Biochemist: The target is UPF0301 protein A2Z12_09195 from unclassified Actinomycetota, possibly just one domain: MSLLGSLLVASPTMRDANFAGTVVLVCAHEQEGALGVVLNRPTELPVAEHLPEWSGRVAPPAVVFVGGPMQVEVAIAIATTAGDVAEWTAVVGDAGIIDVSSVPADASIARARVFAGYAGWDAAQLEAEVIAGDWLVVPATRDDPFDPDPAGLRRRVLARQTDNTRFYTSFPDDPRLN

The starting design is a 78-residue minibinder: SLIAELEAMSVLERLEEQLRRLRREIRETDSPEERRRLERLKSRYQRYYMMFRRGVDRFGDSDEALRRSIDKFRRFLQ

In silico complex, binder last:
Amino acid sequence: MSLLGSLLVASPTMRDANFAGTVVLVCAHEQEGALGVVLNRPTELPVAEHLPEWSGRVAPPAVVFVGGPMQVEVAIAIATTAGDVAEWTAVVGDAGIIDVSSVPADASIARARVFAGYAGWDAAQLEAEVIAGDWLVVPATRDDPFDPDPAGLRRRVLARQTDNTRFYTSFPDDPRLN
Amino acid sequence: SLIAELEAMSVLERLEEQLRRLRREIRETDSPEERRRLERLKSRYQRYYMMFRRGVDRFGDSDEALRRSIDKFRRFLQ
């Protein structure tokens, strides 16, 4: 099964400093591997100073985010477009992934988030990590990549899962969750 | 078109071949520094493979968009 368009919430047992405490959006999941971006690690690098053509396109905070430990010199965007942008591919709803260098100057970008580097998994690696319990898999919403409060994102995503579980499972409503 | 689809399949096969070659070279190298270099290069090919594969699925009937994507990844493969 493809995890494309899912969030991977790092388990408390995650010891890798690159991923402890993270929420990762899965942007591609194919037989040869998977690719994702960490949504909750903003930097202090203003988009306006480093990627000026993107300064009017990015959702707040208008900074570069760390997308993961792979190829940190590569800029990737999650973006919504009004038109047909080459090499943009849908990830969740109208949010899709694109290489920043591939976007024409006149492309119609409604909102975006820019990431330096990415998370990568080799063939079968992501599946094994999920089976091992390294990640809680949560459906993404089209707004998650653009969340204006990255520091609180993990907590809100986890809370969203608990509320959904109450409505759709046979688990008792546990008063300790109050 | 059929021609663009065949060209896209050719690019995919070349990306897959490069990934197989890089996985083999990584297994065979004794140098930790060379292994780290090869792992980085493999990551670039994996990213390009996954983005191109996704693009092919999206642009299967749009020859112009597909040809731009094919040309980009052919240049990378050179």
């Amino acid at each position: 099964m493809s995890l494309l368009g899912s969030l991977l919430v790092a388990s408390p047992t995650m010891r890798d400093a690159n991923f402890a405490g993270t929420v990762v959006l899965v942007c591609a999941h194919e037989q040869e591997g998977a690719l994702g971006v960490v949504l909750n690690r903003p930097t202090e690098l203003p988009v306006a100073e480093h990627l000026p053509e993107w300064s009017g396109r990015v959702a707040p905070p208008a900074v570069v985010f760390v997308g993961g430990p792979m190829q940190v010199e590569v800029a990737i965007a999650i973006a919504t477009t009004a038109g047909d942008v080459a090499e943009w591919t849908a990830v969740v709803g109208d949010a899709g992934i694109i290489d920043v260098s591939s976007v024409p100057a006149d492309a119609s970008i409604a909102r975006a988030r820019v990431f330096a580097g990415y998370a990568g998994w080799d063939a079968a690696q992501l599946e094994a990590e999920v089976i091992a319990g390294d990640w809680l898999v949560v459906p993404a919403t089209r707004d998650d990549p653009f969340d204006p409060d990255p520091a609180g994102l993990r907590r809100r995503v986890l809370a969203r899962q608990t509320d959904n579980t109450r409505f759709y499972t046979s688990f008792p409503d546990d008063p300790r969750l109050n | 078109s059929l021609i663009a689809e065949l060209e896209a399949m050719s690019v995919l096969e070349r990306l897959e071949e490069q990934l197989r070659r890089l996985r083999r070279e990584i297994r065979e190298t004794d140098s930790p520094e060379e292994r780290r270099r090869l792992e980085r290069l493999k990551s670039r090919y994996q990213r390009y493979y996954m983005m191109f594969r996704r693009g092919v699925d999206r642009f299967g009937d749009s020859d112009e968009a597909l040809r731009r994507s094919i040309d980009k990844f052919r240049r990378f493969l050179q």

How does it sit?

Structural biologist: All structures and binding effects here are computed and would need experimental confirmation. The binder's second helix supplies most contacts. Its Met50 rests on target Ala28, Glu30, Gly33, Ala34 and Leu35, while its Lys42, Arg47 and Arg58 pair with acidic target residues. The first and third helices add salt bridges through Arg23 and Lys72.

Biochemist: Call the best design so far the parent. How do phenylalanine in place of its Leu19 and lysine in place of Arg58 change binding?

Structural biologist: They erode predicted binding. In the parent, first-helix Leu19 touches target Glu32, and Arg58 engages target Asp84, Trp88 and Thr89. The candidate has no reliable placement, and neither change can be singled out.

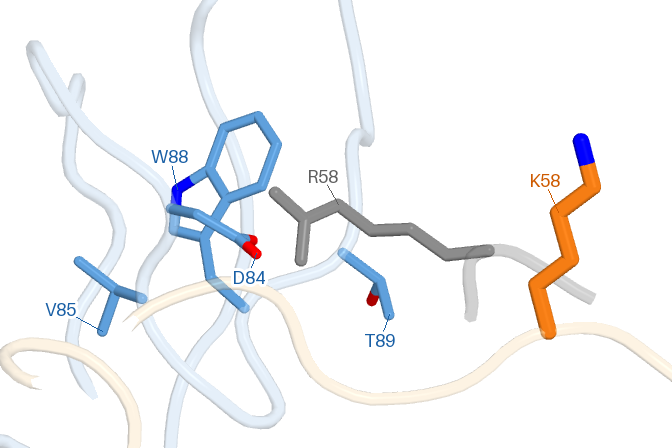
Lysine (orange) in place of Arg58 (gray), near target Asp84, Trp88 and Thr89 (blue). The close-ups each come from a single predicted structure, whose polar contacts are dashed; the discussion ignores those that don't recur across predictions.

Biochemist: Does it hurt to put aspartate in place of Glu16, methionine in place of Leu19 and aspartate in place of Met51?

Structural biologist: Yes, modelled binding suffers. Aspartate keeps Glu16's negative charge near target Glu32, and Met51 has no steady contact to lose. With the candidate's pose uncertain, the contacts don't explain the drop.

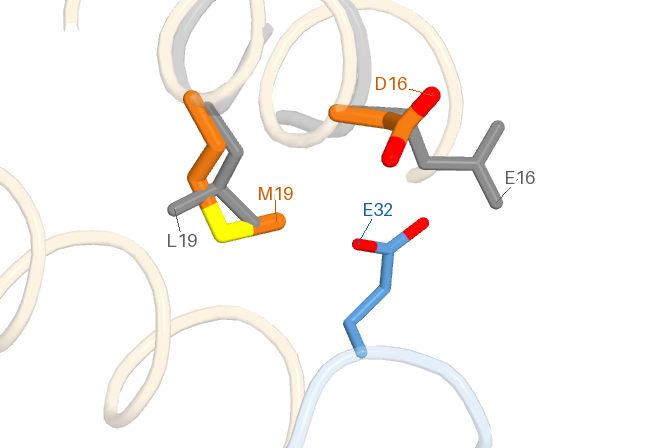
Aspartate in place of Glu16 and methionine in place of Leu19, overlaid near target Glu32.

Biochemist: Any penalty from lysine in place of Arg44?

Structural biologist: None predicted, and no bonus, so the parent stays. Arginine lies against target Gln71, whereas lysine only grazes it and target Tyr118, suggesting that contact matters little.

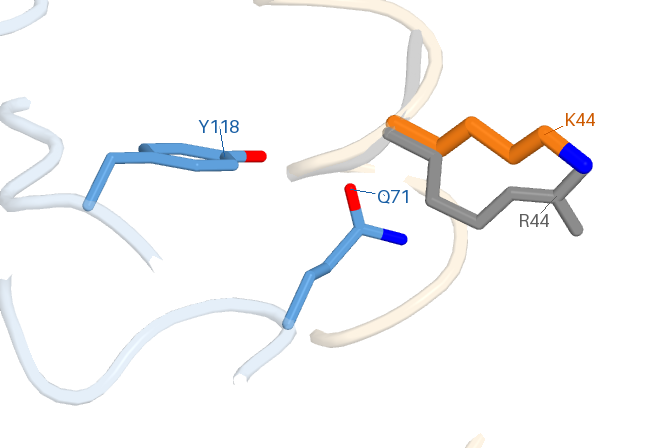
Lysine in place of Arg44, near target Gln71 and Tyr118.

Biochemist: Would leucine in place of Met50 bind better or worse?

Structural biologist: Better, by prediction, and it becomes the parent. Leucine covers the same target patch, from Ala28 to Leu35, and binder Tyr49 gains contact with target Glu30. A branched, less flexible hydrophobic side chain may fit those small residues more snugly.

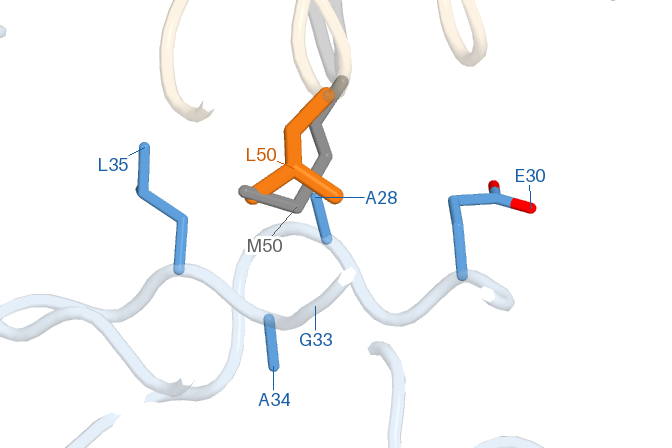
Leucine in place of Met50, near target Ala28, Ala34 and Leu35.

Biochemist: Is it bad news to put tyrosine in place of Gln46, glutamine in place of Arg58 and arginine in place of Lys72?

Structural biologist: Yes, computed binding falls sharply. The parent's Gln46 hydrogen-bonds to target Glu32, Trp121 and Asp122, and its Lys72 engages target Glu87 and Ser102. Arg58's salt bridge also goes, but without a dependable pose the cause is unresolved.

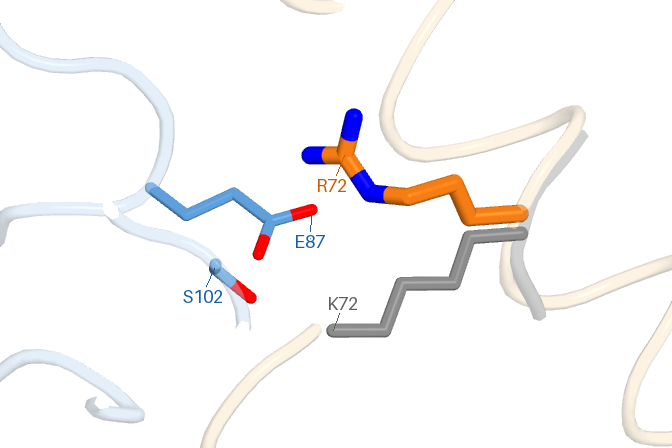
Arginine in place of Lys72, overlaid near target Glu87 and Ser102.

Biochemist: Tell me whether methionine in place of Arg23, glycine in place of Lys42 and tyrosine in place of Arg54 affect binding.

Structural biologist: They seem to: predicted binding weakens greatly, with no settled pose. Two positive partners of target Asp122 disappear, along with the arginine that hydrogen-bonds to the target backbone at Cys27 and Ala90. Any of these could matter.

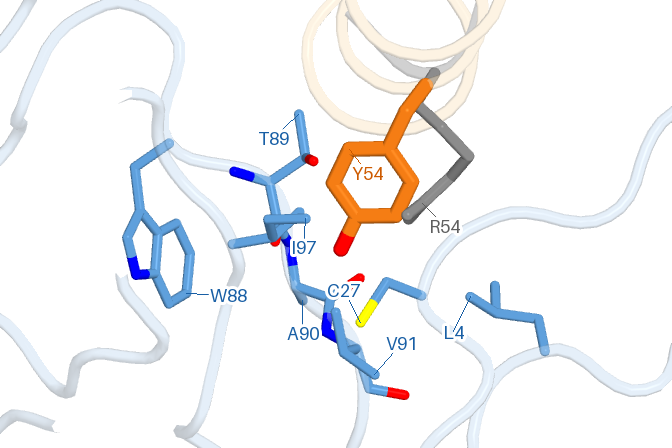
Tyrosine in place of Arg54, overlaid near target Cys27, Thr89 and Ala90.

Biochemist: Briefly, what does valine in place of Lys42 do?

Structural biologist: It severely erodes modelled binding and leaves the placement uncertain. The salt bridge to target Asp122 goes, but that needn't be the cause: valine branches close to the backbone and may unsettle the helix.

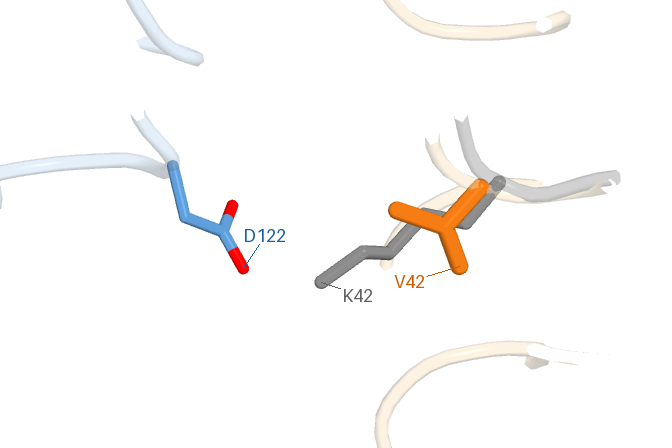
Valine in place of Lys42, overlaid near target Asp122.

Biochemist: Does asparagine in place of Leu50 hurt?

Structural biologist: Yes, predicted binding suffers badly, and no convincing pose emerges. Leucine covers target Ala28, Ala34 and Leu35, where a polar amide would probably shed water without gaining compensating hydrogen bonds.

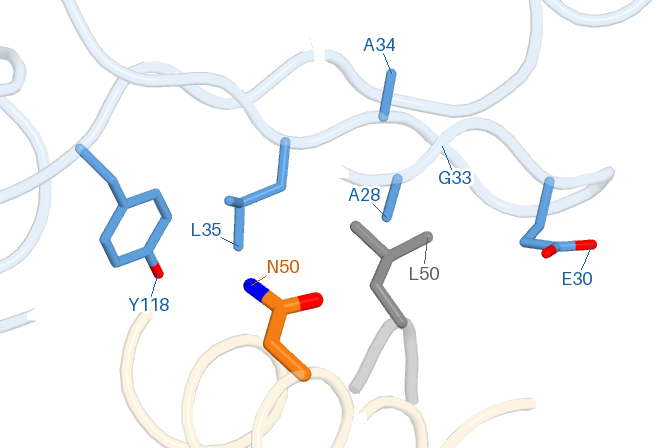
Asparagine in place of Leu50, overlaid near target Ala28, Ala34 and Leu35.

Biochemist: Any penalty from isoleucine in place of Gly55?

Structural biologist: None; it's a predicted bonus, and is carried forward. Glycine hardly reaches target Thr89, while isoleucine nestles against both Thr89 and Glu87. It probably fills a gap, and may also steady the second helix.

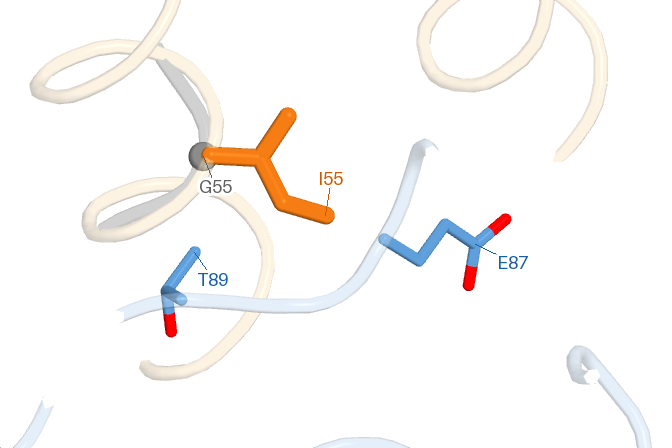
Isoleucine in place of Gly55, near target Glu87 and Thr89.

Biochemist: Suppose I order glutamate in place of Gln46 with serine in place of Met51. Better or worse?

Structural biologist: Far worse in computed binding, with no trustworthy pose. In this parent, Gln46 hydrogen-bonds to the target backbone at Glu32 and Trp121, and Met51 now contacts target Ile97 and Ile98. Glutamate may be repelled by its acidic surroundings, while serine may forfeit hydrophobic packing.

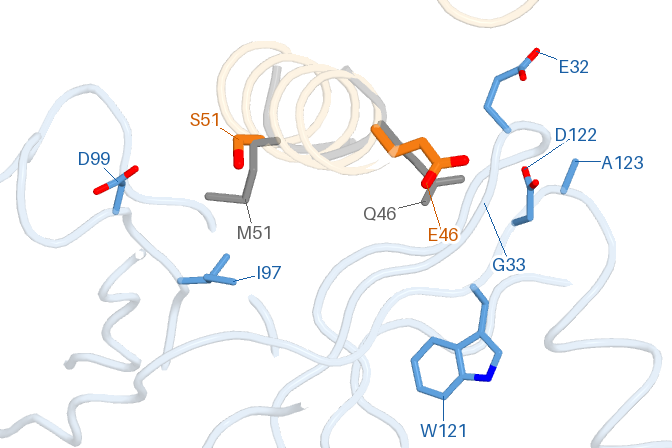
Glutamate in place of Gln46 and serine in place of Met51, overlaid near target Glu32, Ile97 and Trp121.

Biochemist: Are leucine in place of Lys42, arginine in place of Gln46 and leucine in place of Tyr48 bad news?

Structural biologist: Yes, expected binding drops steeply, and the pose is unresolved. Lys42's salt bridge and Gln46's hydrogen bonds are at stake. Tyr48 has no lasting target contact, though it might support the binder's fold. These effects can't be separated here.

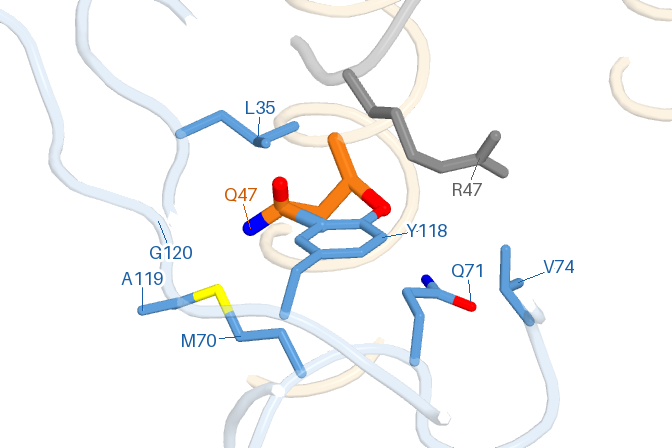
Glutamine in place of Arg47, near target Leu35, Gln71, Val74 and Tyr118.

Biochemist: Tell me whether glutamine in place of Arg47 and tryptophan in place of Arg54 affect binding.

Structural biologist: Apparently so: modelled binding is much weaker, with no clear placement. Arg47 lies across target Leu35, Val74 and Tyr118, hydrogen-bonds to Gln71 and pairs with Asp99. Shorter, neutral glutamine probably can't do all that, and tryptophan may lose Arg54's bond to target Ala90. Either could be responsible.

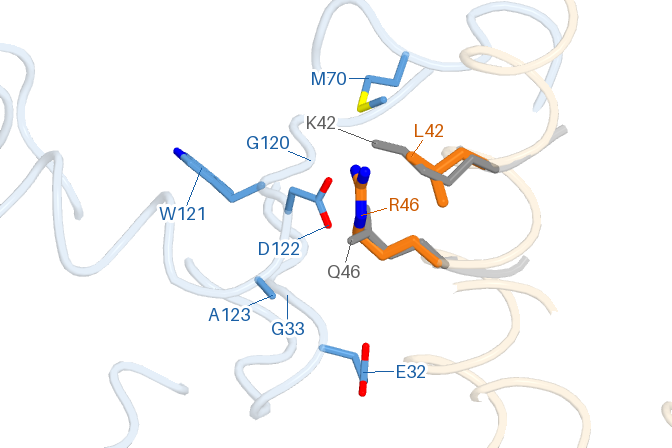
Arginine in place of Gln46 and leucine in place of Lys42, overlaid near target Glu32, Trp121 and Asp122.

Biochemist: How do histidine in place of Ser43, arginine in place of Gln46 and tyrosine in place of Phe59 change binding?

Structural biologist: They boost predicted binding, and all enter the parent. His43 touches target Met70 and keeps the backbone hydrogen bond to target Tyr118. Arg46 trades glutamine's hydrogen bonds for packing against target Trp121 and a salt bridge with Asp122. Where Phe59 only brushes target Val85, Tyr59 hydrogen-bonds to the target backbone at Trp88. Each plausibly contributes.

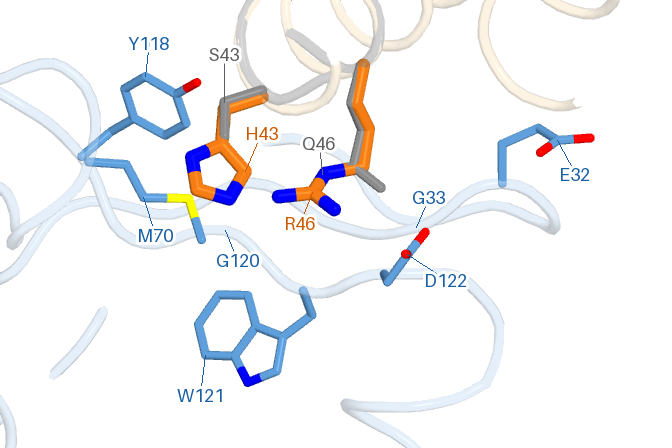
Arginine in place of Gln46 and histidine in place of Ser43, near target Met70, Tyr118, Trp121 and Asp122.

Biochemist: Do phenylalanine in place of Tyr49 and glutamine in place of Arg58 hurt?

Structural biologist: No, they help computed binding, and both are kept. Phe49 stays against target Glu32 but leaves Glu30. Arg58 by now only touches target Thr89; glutamine keeps that contact and adds hydrogen bonds to the target backbone at Trp88 and Ala90. That could explain the gain, though neither change is isolated.

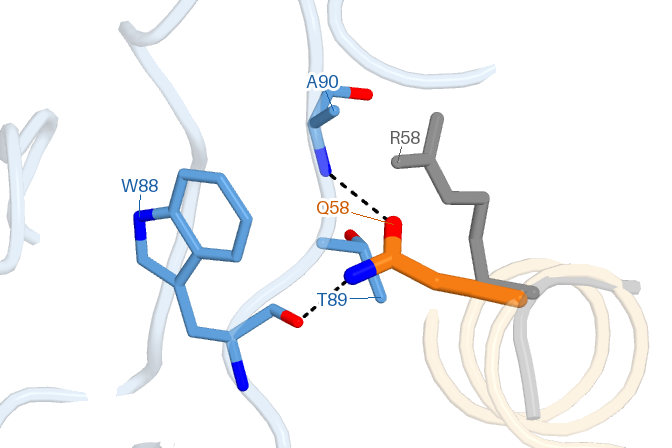
Glutamine in place of Arg58, near target Trp88, Thr89 and Ala90.

Biochemist: Any penalty from isoleucine in place of Gln58 and arginine in place of Lys72?

Structural biologist: Yes, a large predicted penalty, with no reliable pose. Isoleucine's side chain cannot make glutamine's hydrogen bonds, and arginine may fit target Glu87 and Ser102 less well than lysine.

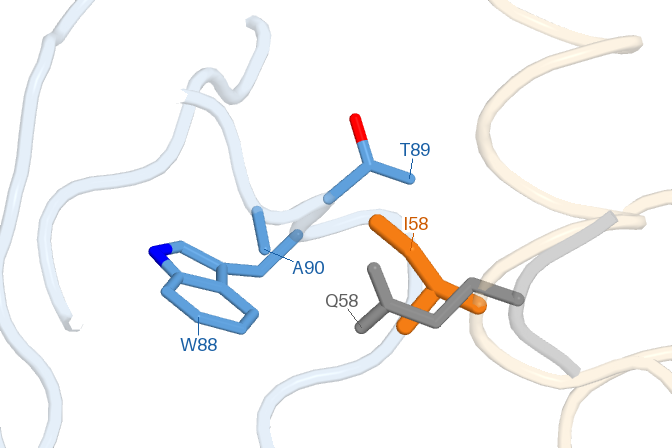
Isoleucine in place of Gln58, overlaid near target Trp88, Thr89 and Ala90.

Biochemist: Is a candidate with leucine in place of Lys42 and threonine in place of Ala65 better or worse?

Structural biologist: Neither; predicted binding is about the same, so the parent stays. Leucine merely skims target Asp122, and third-helix position 65 makes no steady contact either way. Lys42's salt bridge thus seems dispensable here, perhaps because binder Arg23 and Arg46 both pair with that aspartate.

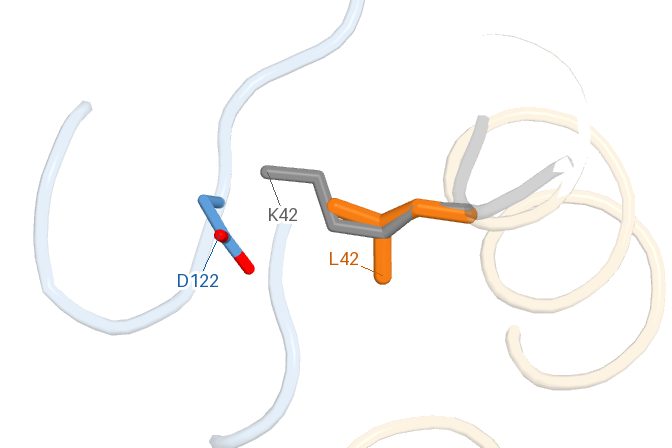
Leucine in place of Lys42, near target Asp122.

Biochemist: Which design comes out best?

Structural biologist: The one carrying His43, Arg46, Phe49, Leu50, Ile55, Gln58 and Tyr59. It has a confidently modelled interface and is predicted to bind far better than the start: SLIAELEAMSVLERLEEQLRRLRREIRETDSPEERRRLERLKHRYRRYFLMFRRIVDQYGDSDEALRRSIDKFRRFLQ

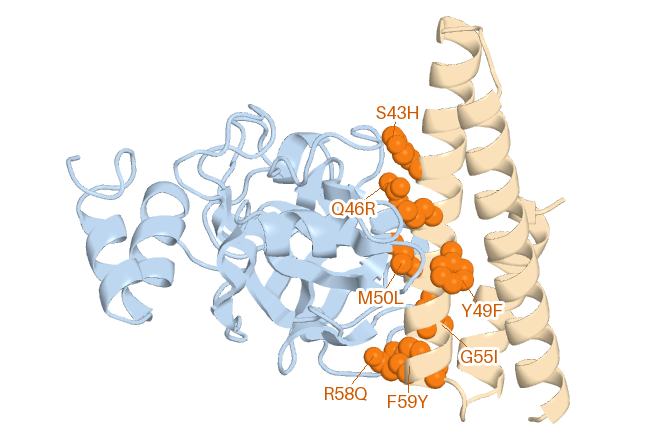
The final complex, with the target pale blue, the binder pale orange and changed side chains as orange spheres.

Biochemist: What does this target want from a binder?

Structural biologist: The predictions favor hydrophobic packing along the binder's second helix, most clearly leucine at 50 and isoleucine at 55, each of which helps on its own. Around them, binder Arg23, Arg46, Arg47 and Lys72 meet target acids, while Arg54, Gln58 and Tyr59 hydrogen-bond to the target backbone. Support for those comes only from contacts and combined changes.

The predictions argue against polar asparagine at 50 and valine at 42, although helix-friendly leucine is tolerated at 42 in the final design. More tentatively, they disfavor acidic side chains at 46 or 51, and replacing Arg47, Arg54 or Lys72.